# Reading a minibinder's interface with NADH-quinone oxidoreductase subunit C

The target, NADH-quinone oxidoreductase subunit C: METLAEIKARTETVAPGARLEIVSNGSPSQQASLRIDNEHAVEIARFLRDDPELRLDFCSNVTGVDWLDRTIKKTVKVKQVVDGVEKEVDQISEEVIPGYLEAVYHLYSIARKHGPVIIRMRTADRTAETQLPSLTSIWRSAEFQEREIFDLYGIHFDGHPDLRRILMWDEFEDYPMRKDYREPDDYEYEPTPHDDVLEKAKRHYAPRPQLDGAEKITAQP

The starting design, an 86-residue minibinder: HDFEDYDEFLDYFEYIYFPIKIEIYRFIRKHGKDGDPEALEKLKELIIRFARRLIKQFSDLDDELEDLFITMILHLIQQLEEYFYN

The predicted pose of the binder on its target:
């Protein structure tokens, strides 16, 4: 499979004017990703799916990321008049870099048995402009997971066929995967029992034979 | 099982895959942003064990598709890493 840099270069040729960035990852996996701009997102996704060499026909995971506001300090030089003489002095200036949300898609080719290719999209902010284009028109497997990211992070996916909460109560107003979310002090807000979520997922997709003896993964370490 | 088409593959993948994601979210919410690295490693071991059981349920898969399934499930760990390291 091509490198991410080669994929970026080909994508720039197919979608002139697209704004693409290879994003490094500081985590132990160190998996780089391709950030794509929202205006060209569906066009780029279609290219990634349909290209004969890439053929990224399956999206296995959609993950949300919450990037909080950051404050940075800058030293700037300003001219002041001291005892009648103009001098340059250092001043500390603080600047707030606004945060944003991201949706991260892991893409594979079942047909060519390769991947992942990781793409990400970034919202304009964390509060007022949290929309991204839906990629469900390209990868049907993203439908359920975009709902999950909407529910947990508050990313709104434009063009999604049925964007509504899936894990939390319909009346729940917060986004529990946000980094500044605080659990209520004295209530057990178990949003959905494990078995209830499995039953909802089963009803959403066509019925399948039950997997007898399937072990559930327990999250309680 | 041999998969007859893409829709059958998708149904099996999502039916089994979704419970794993729910347990990952419950783990993240329980441990918050100050997650315990030891608890994180135990969850990774559970995901690996569950992935191996998935493979046994598809005894007719060729080795390359089997490796791809395992790889997809193991990359759910990326979701944990995005939370704790970013």
């Amino acid at each position: 499979m091509e490198t991410l840099a080669e994929i970026k270069a080909r994508t720039e040729t197919v979608a002139p004017g697209a704004r693409l960035e290879i994003v490094s990852n500081g985590s132990p996996s160190q998996q780089a990703s391709l950030r794509i701009d929202n205006e060209h997102a569906v066009e780029i996704a279609r290219f990634l799916r349909d290209d004969p060499e890439l053929r990224l026909d399956f999206c296995s995971n959609v993950t949300g990321v919450d990037w909080l506001d950051r404050t940075i300090k800058k030293t700037v030089k300003v001219k002041q008049v001291v005892d009648g003489v103009e001098k340059e002095v250092d001043q500390i200036s603080e600047e707030v870099i606004p945060g944003y949300l991201e949706a991260v898609y892991h893409l594979y080719s079942i047909a060519r048995k390769h991947g992942p290719v990781i793409i990400r999209m970034r919202t304009a902010d964390r509060t007022a402009e949290t929309q991204l284009p839906s990629l469900t028109s390209i990868w049907r497997s993203a439908e359920f997971q975009e709902r999950e990211i909407f529910d947990l992070y508050g990313i709104h996916f434009d063009g999604h066929p049925d964007l509504r909460r899936i894990l939390m109560w319909d009346e729940f107003e917060d986004y529990p995967m946000r980094k500044d979310y605080r659990e209520p002090d004295d209530y057990e807000y178990e949003p959905t029992p494990h078995d209830d979520v499995l039953e909802k997922a089963k009803r959403h997709y066509a019925p399948r034979p039950q997997l007898d003896g399937a072990e559930k993964i327990t999250a309680q370490p | 099982h041999d998969f007859e088409d893409y829709d059958e593959f998708l149904d099996y993948f999502e039916y089994i895959y979704f419970p794993i994601k729910i347990e990952i979210y419950r783990f993240i919410r329980k441990h918050g942003k100050d997650g315990d690295p030891e608890a994180l490693e135990k969850l990774k071991e559970l995901i690996i064990r569950f992935a191996r059981r998935l493979i046994k349920q598809f005894s007719d898969l060729d080795d390359e598709l089997e490796d791809l399934f395992i790889t997809m499930i193991l990359h759910l760990i990326q979701q944990l890493e995005e939370y704790f390291y970013n």

The binder's first helix runs from target F58 and R140, past N61, Q145 and E148, to a largely nonpolar patch around L167, P176 and M177. Its third helix lies across target strands carrying T63, Y108 and R120. All structures and binding outcomes here are computed, not measured. Each variant is built on and compared with the working design, the best so far.

## 1. L76->F and Y83->H

With L76->F and Y83->H together, predicted binding is stronger. Both lie in helix 3. F76 keeps leucine's contact with target N61 and also reaches T63. Y83 only grazed target M177 and K179, whereas H83 rests against both and hydrogen bonds to M177's backbone, while its own backbone bonds to K179. The binder shifts, and either change could explain the gain. Both are kept.

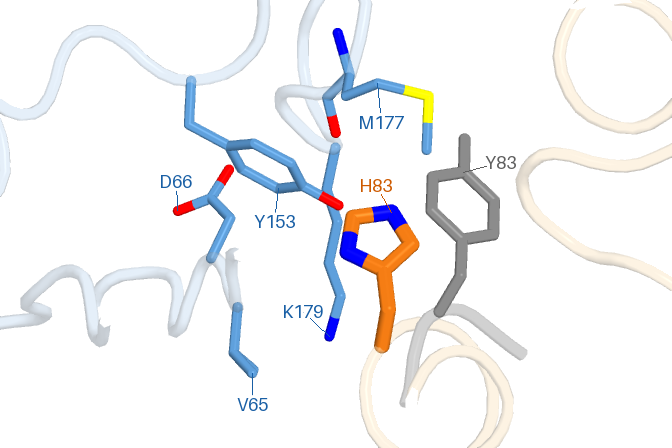
Y83->H beside target Y153, M177 and K179, with the old side chain gray, the new one orange and target residues blue. Each close-up shows one of several predicted models, with close polar atoms joined by dashes; the text follows the consensus of the predictions, so the two can differ.

## 2. D7->H

D7->H ranks lower. In helix 1, D7 forms a salt bridge with target R140, which histidine replaces with a hydrogen bond as the binder moves. A mostly neutral ring is probably a poorer partner for arginine than a carboxylate, so D7 stays.

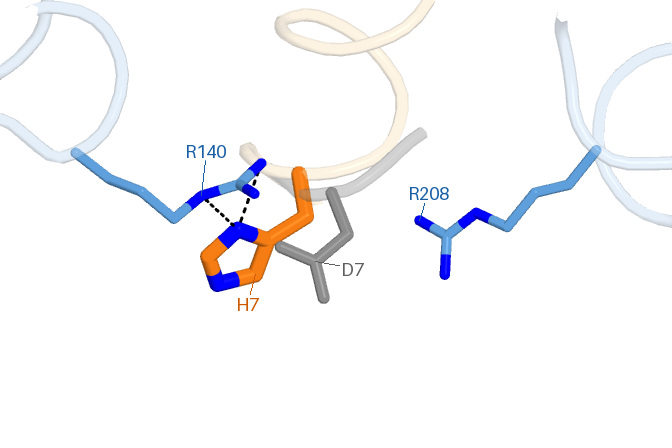
D7->H with target R140 and R208.

## 3. E14->K

The charge reversal E14->K is predicted to bind worse. Both side chains lie against target F144 from helix 1, so the local contacts do not explain the loss. The binder does shift, and its R29 leaves target P176. E14 is retained.

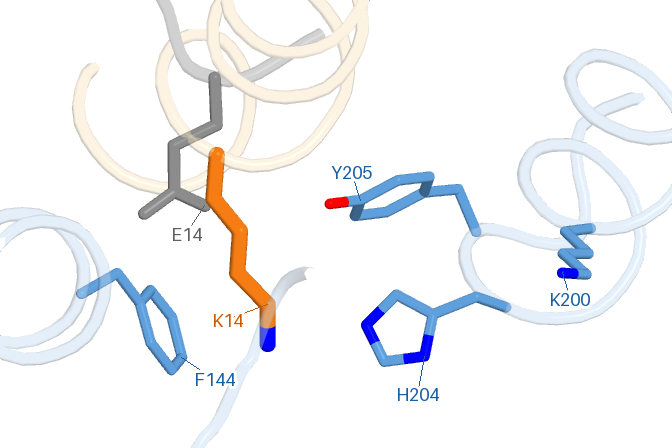
E14->K with target F144, K200 and Y205.

## 4. Y15->F

Y15->F is predicted to be neutral. The helix 1 tyrosine has no consistent partner, while phenylalanine, lacking the hydroxyl, settles against target A201, P207 and L211. Added nonpolar contact need not improve a prediction, and the working design keeps Y15.

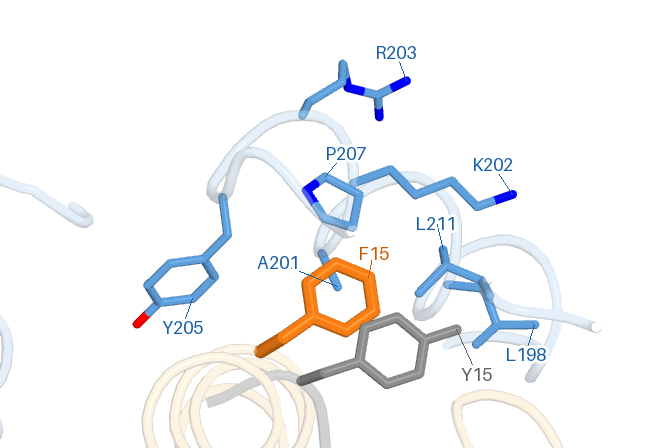
Y15->F with target A201, P207 and L211.

## 5. E14->G and P19->D

The pair E14->G and P19->D comes out behind in the prediction. Glycine gives up the contact with target F144 and only brushes Y205. D19 meets target L198, where proline had no lasting contact. Glycine may loosen helix 1, and a charge suits a leucine neighbor poorly, but the two effects cannot be separated. Neither change is kept.

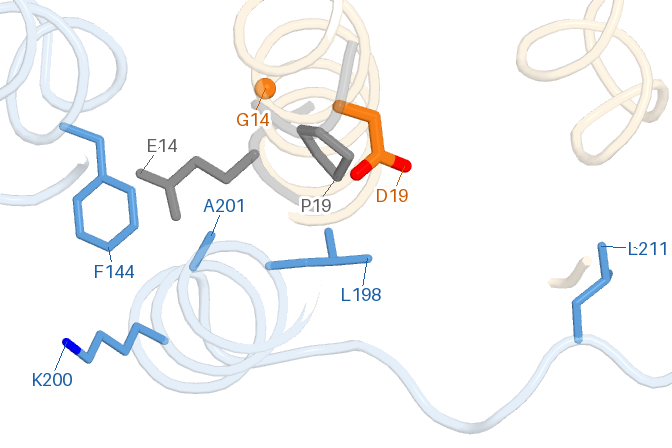
E14->G and P19->D with target F144, L198 and A201.

## 6. H1->R and Y15->P

Predicted binding is weaker with H1->R and Y15->P. At the binder's N-terminus, arginine skims target L211 where histidine had no regular partner. Neither residue at position 15 holds a target contact. Proline may distort helix 1, which would fit binder F9 losing target F58 and I110, and binder L10 losing R140. The pair is dropped.

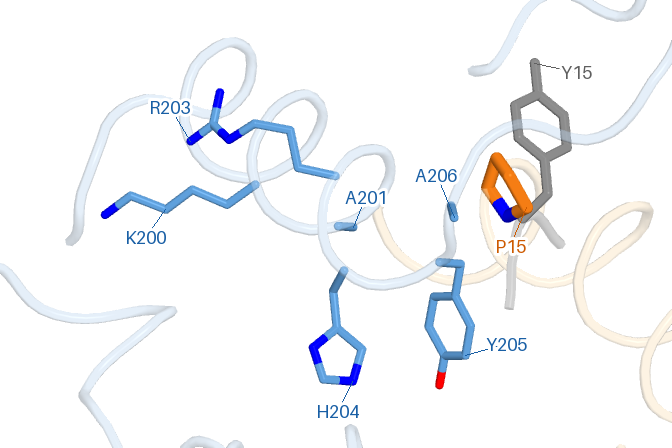
Y15->P with target A201, H204 and Y205.

## 7. F50->M

F50->M ranks about level with the working design. Neither side chain engages the target from this position in helix 2, so exchanging one nonpolar residue for another appears to matter little. F50 remains.

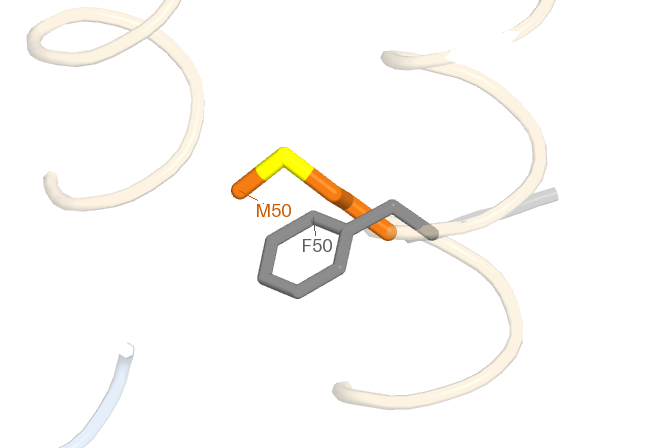
F50->M with the old binder laid onto the new pose and no target residue close enough to draw.

## 8. K21->N and S59->I

Together, K21->N and S59->I are predicted to be deleterious. From helix 1, K21 hydrogen bonds to target N61 and Q145 and forms a salt bridge with E148. The shorter, uncharged asparagine keeps only the Q145 bond. Loop position 59 has no steady target contact either way, making the lysine's loss the likelier cause, though it is not tested alone. Both changes are discarded.

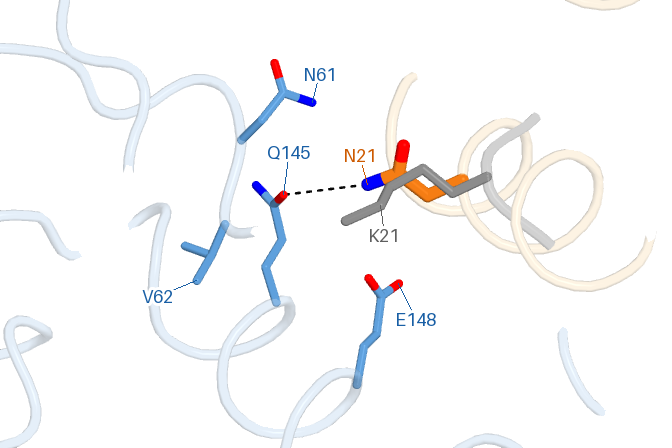
K21->N with target N61, Q145 and E148.

## 9. K21->I and H75->G

K21->I with H75->G ranks far lower. No reliable bound arrangement emerges, so only the old contacts can be read. Isoleucine cannot reproduce K21's polar bonds. In helix 3, glycine removes the ring that hydrogen bonds to target Y108 and leans on P116. Either loss, or both, could be responsible, and neither change survives.

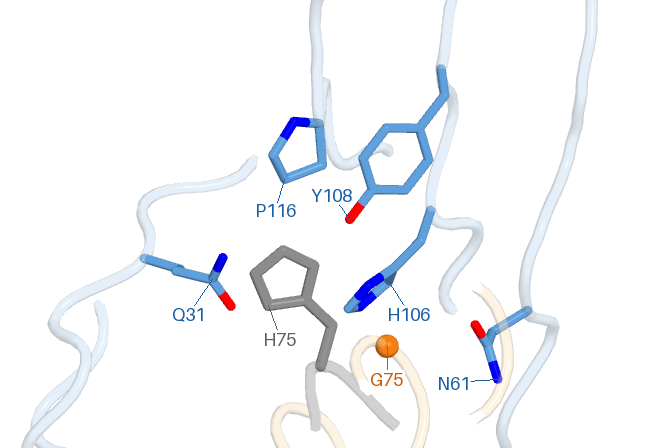
H75->G with target H106, Y108 and P116.

## 10. E64->D and H75->I

Combining E64->D with H75->I makes predicted binding much weaker, and the model cannot place the binder with confidence. Aspartate shortens the helix 3 side chain that forms a salt bridge with target K113. Isoleucine, like glycine, cannot hydrogen bond to target Y108. That shared loss suggests a polar role for position 75, although each variant carries a second change. The working design stands.

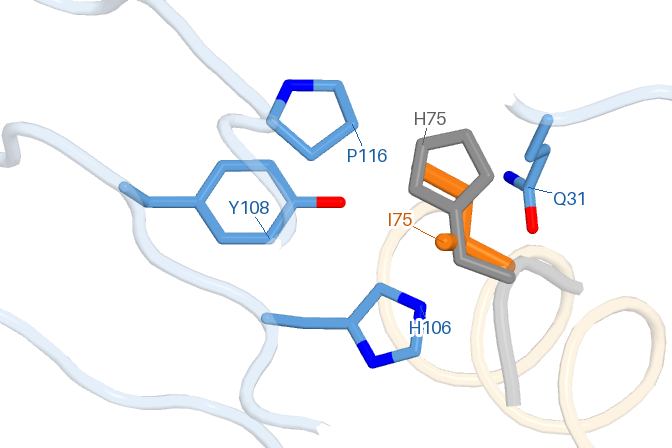
H75->I with target Q31, Y108 and P116.

## 11. E82->D

E82->D is predicted to bind worse. Late in helix 3, E82 lies against target N25, V65 and W67 and forms a salt bridge with R120, despite the like charge of nearby E102. Aspartate instead hydrogen bonds to target N25 and S29 and touches S27. It has the same charge but apparently too little reach for R120, so E82 stays.

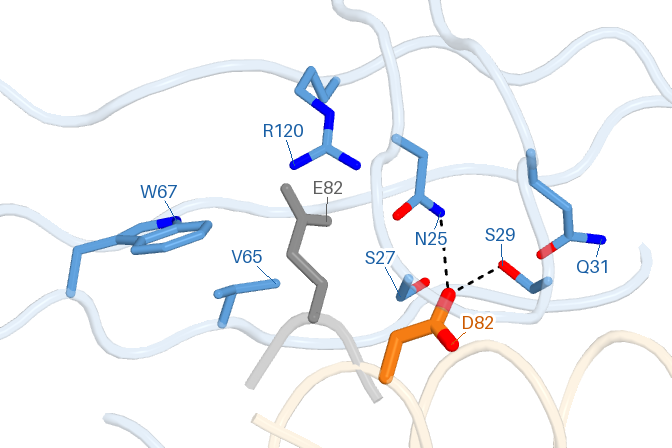
E82->D with target N25, S29, W67 and R120.

## 12. H75->D

H75->D comes out ahead in the prediction. Aspartate preserves the hydrogen bond to target Y108, adds one to Q31, and trades contact with P116 for H106 as the binder shifts. A compact hydrogen-bond acceptor seems to suit these polar neighbors, consistent with the poor showing of the glycine and isoleucine variants. D75 joins the working design.

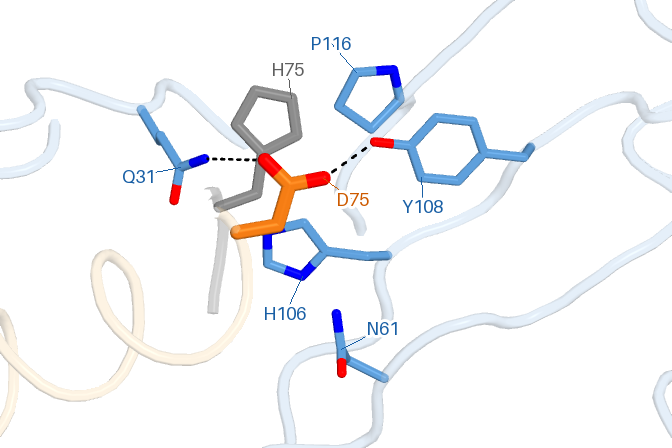
H75->D with target Q31, H106 and Y108.

## 13. K33->F and E82->W

The variant carrying K33->F and E82->W ranks lower. In the loop after helix 1, K33 only skirts target P176 and Y181, while phenylalanine lies on M177 and K179. W82 contacts target V23, N25 and R120 but cannot form a salt bridge. As with E82->D, losing that charge pair may be the cost, though F33 could contribute. Both are set aside.

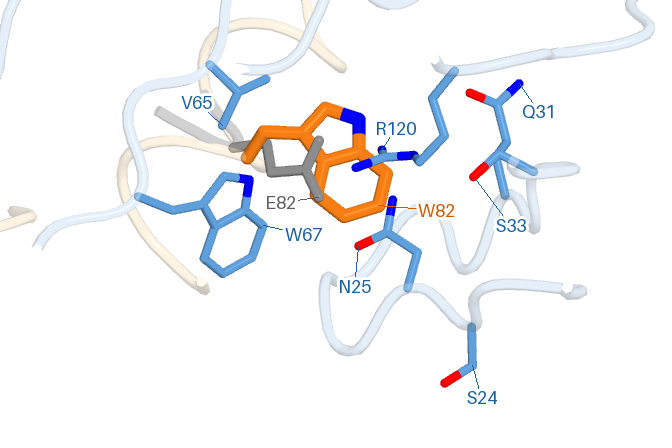
E82->W with target N25, W67 and R120.

## 14. R26->K and R29->L

R26->K plus R29->L is predicted to be beneficial. In helix 1, position 26 moves from target H194 to L167. Position 29 gives up a salt bridge with target E183, keeps P176 and adds M177, nonpolar neighbors that plausibly suit leucine. The binder also shifts, bringing its E14 into a salt bridge with target R140 and its F18 against F144. The changes share the credit and both carry forward.

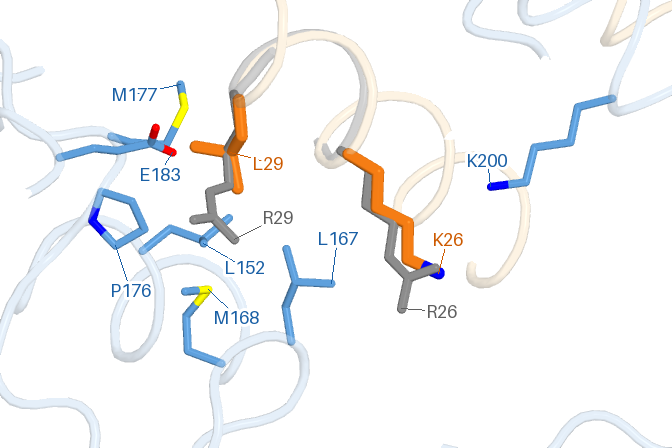
R26->K and R29->L with target L167, P176, M177 and E183.

## 15. Y6->L and M72->S

With Y6->L and M72->S, the design is predicted to bind better. Early in helix 1, Y6 touches target F58 and hydrogen bonds to D57's backbone, whereas leucine sits against D57 and I110. In helix 3, serine loses methionine's contacts with target F58 and S60 but retains the backbone bond to N61. Elsewhere, binder K21 gains a bond to target V62's backbone, and binder I22 meets L167. Smaller side chains may let the helices seat better, but the local contacts give no clear explanation. Both are adopted.

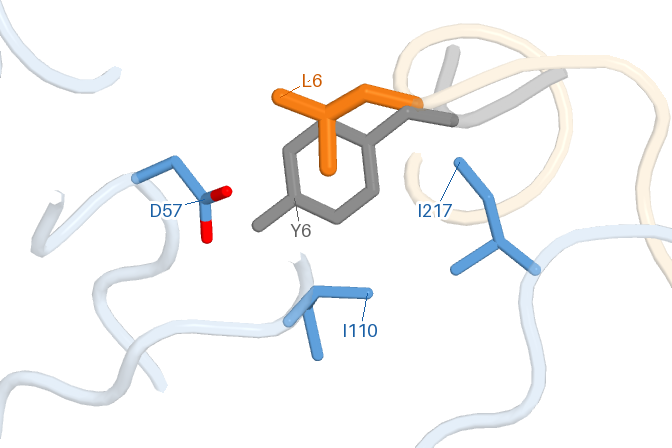
Y6->L with target D57, I110 and I217, the old binder laid onto the new pose.

## 16. Q79->V

Q79->V ranks higher. This helix 3 glutamine lies against target T63, V104 and H106 with no hydrogen bond to them. Valine keeps T63 and V104, and neighboring binder Q78 gains contact with target Q31. A small nonpolar side chain probably fits the threonine and valine surface better than an unpaired amide. V79 is kept.

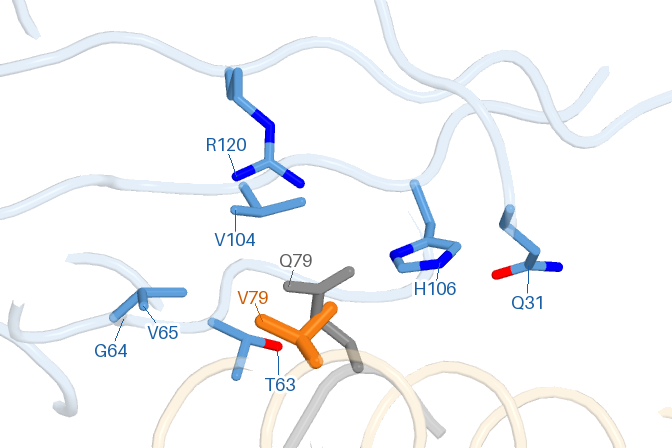
Q79->V with target T63, V104 and H106.

## 17. Y17->L and T71->N

Predicted binding weakens with Y17->L and T71->N. In helix 1, Y17 both rests on and hydrogen bonds to target N61, while leucine does neither and barely reaches S60. Position 71 in helix 3 only grazes target Y108 before and after. The tyrosine's loss is the more plausible cause, though it is not isolated. Neither change is retained.

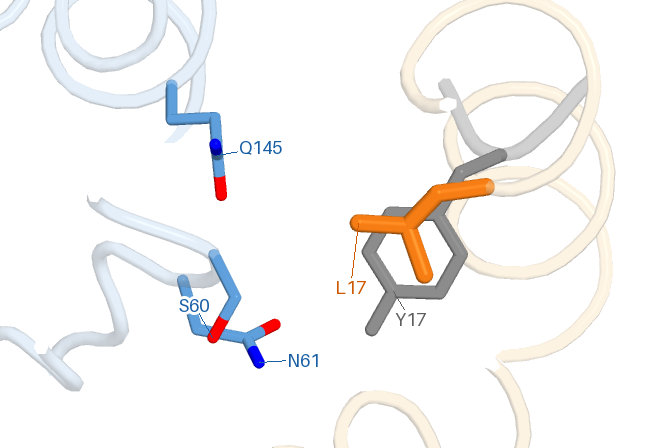
Y17->L with target S60, N61 and Q145.

## The resulting design

The best design overall is variant 16: HDFEDLDEFLDYFEYIYFPIKIEIYKFILKHGKDGDPEALEKLKELIIRFARRLIKQFSDLDDELEDLFITSILDFIQVLEEHFYN

It carries Y6->L, R26->K, R29->L, M72->S, H75->D, L76->F, Q79->V and Y83->H. It ranks far above the start, and its interface is modelled with confidence.

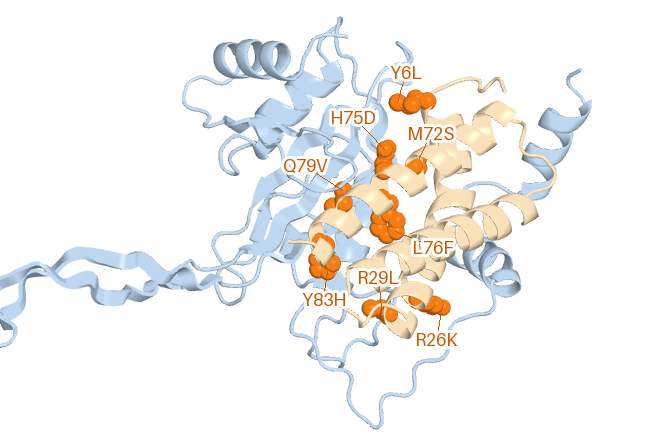
The whole final complex, with the target pale blue, the binder pale orange and side chains that differ from the start as orange spheres.

## What this target wants

Along helix 1, the predictions favor acidic residues at binder positions 7 and 14, which end up paired with target R140. They also favor a hydrogen-bonding aromatic at 17 for target N61 and a long, positive side chain at 21 for Q145 and E148. Nonpolar packing surrounds these polar contacts: binder F9, L10 and F13 cover target F58, binder F18 and I22 meet F144, and binder Y25, I28 and L29 cover M177.

Along helix 3, single changes support aspartate at 75 for target Y108, valine at 79 for T63 and V104, and glutamate's reach at 82 for R120. Binder F76 on target T63 and H83 beside M177 and K179 are favored only as a pair, as are K26 with L29 and L6 with S72.

The predictions argue against histidine at 7, lysine at 14, and a shorter or uncharged residue at 82. With less certainty, since these came with other changes, they disfavor losing the polar groups at 17 and 75 or the charge at 21, and putting glycine at 14 or proline at 15.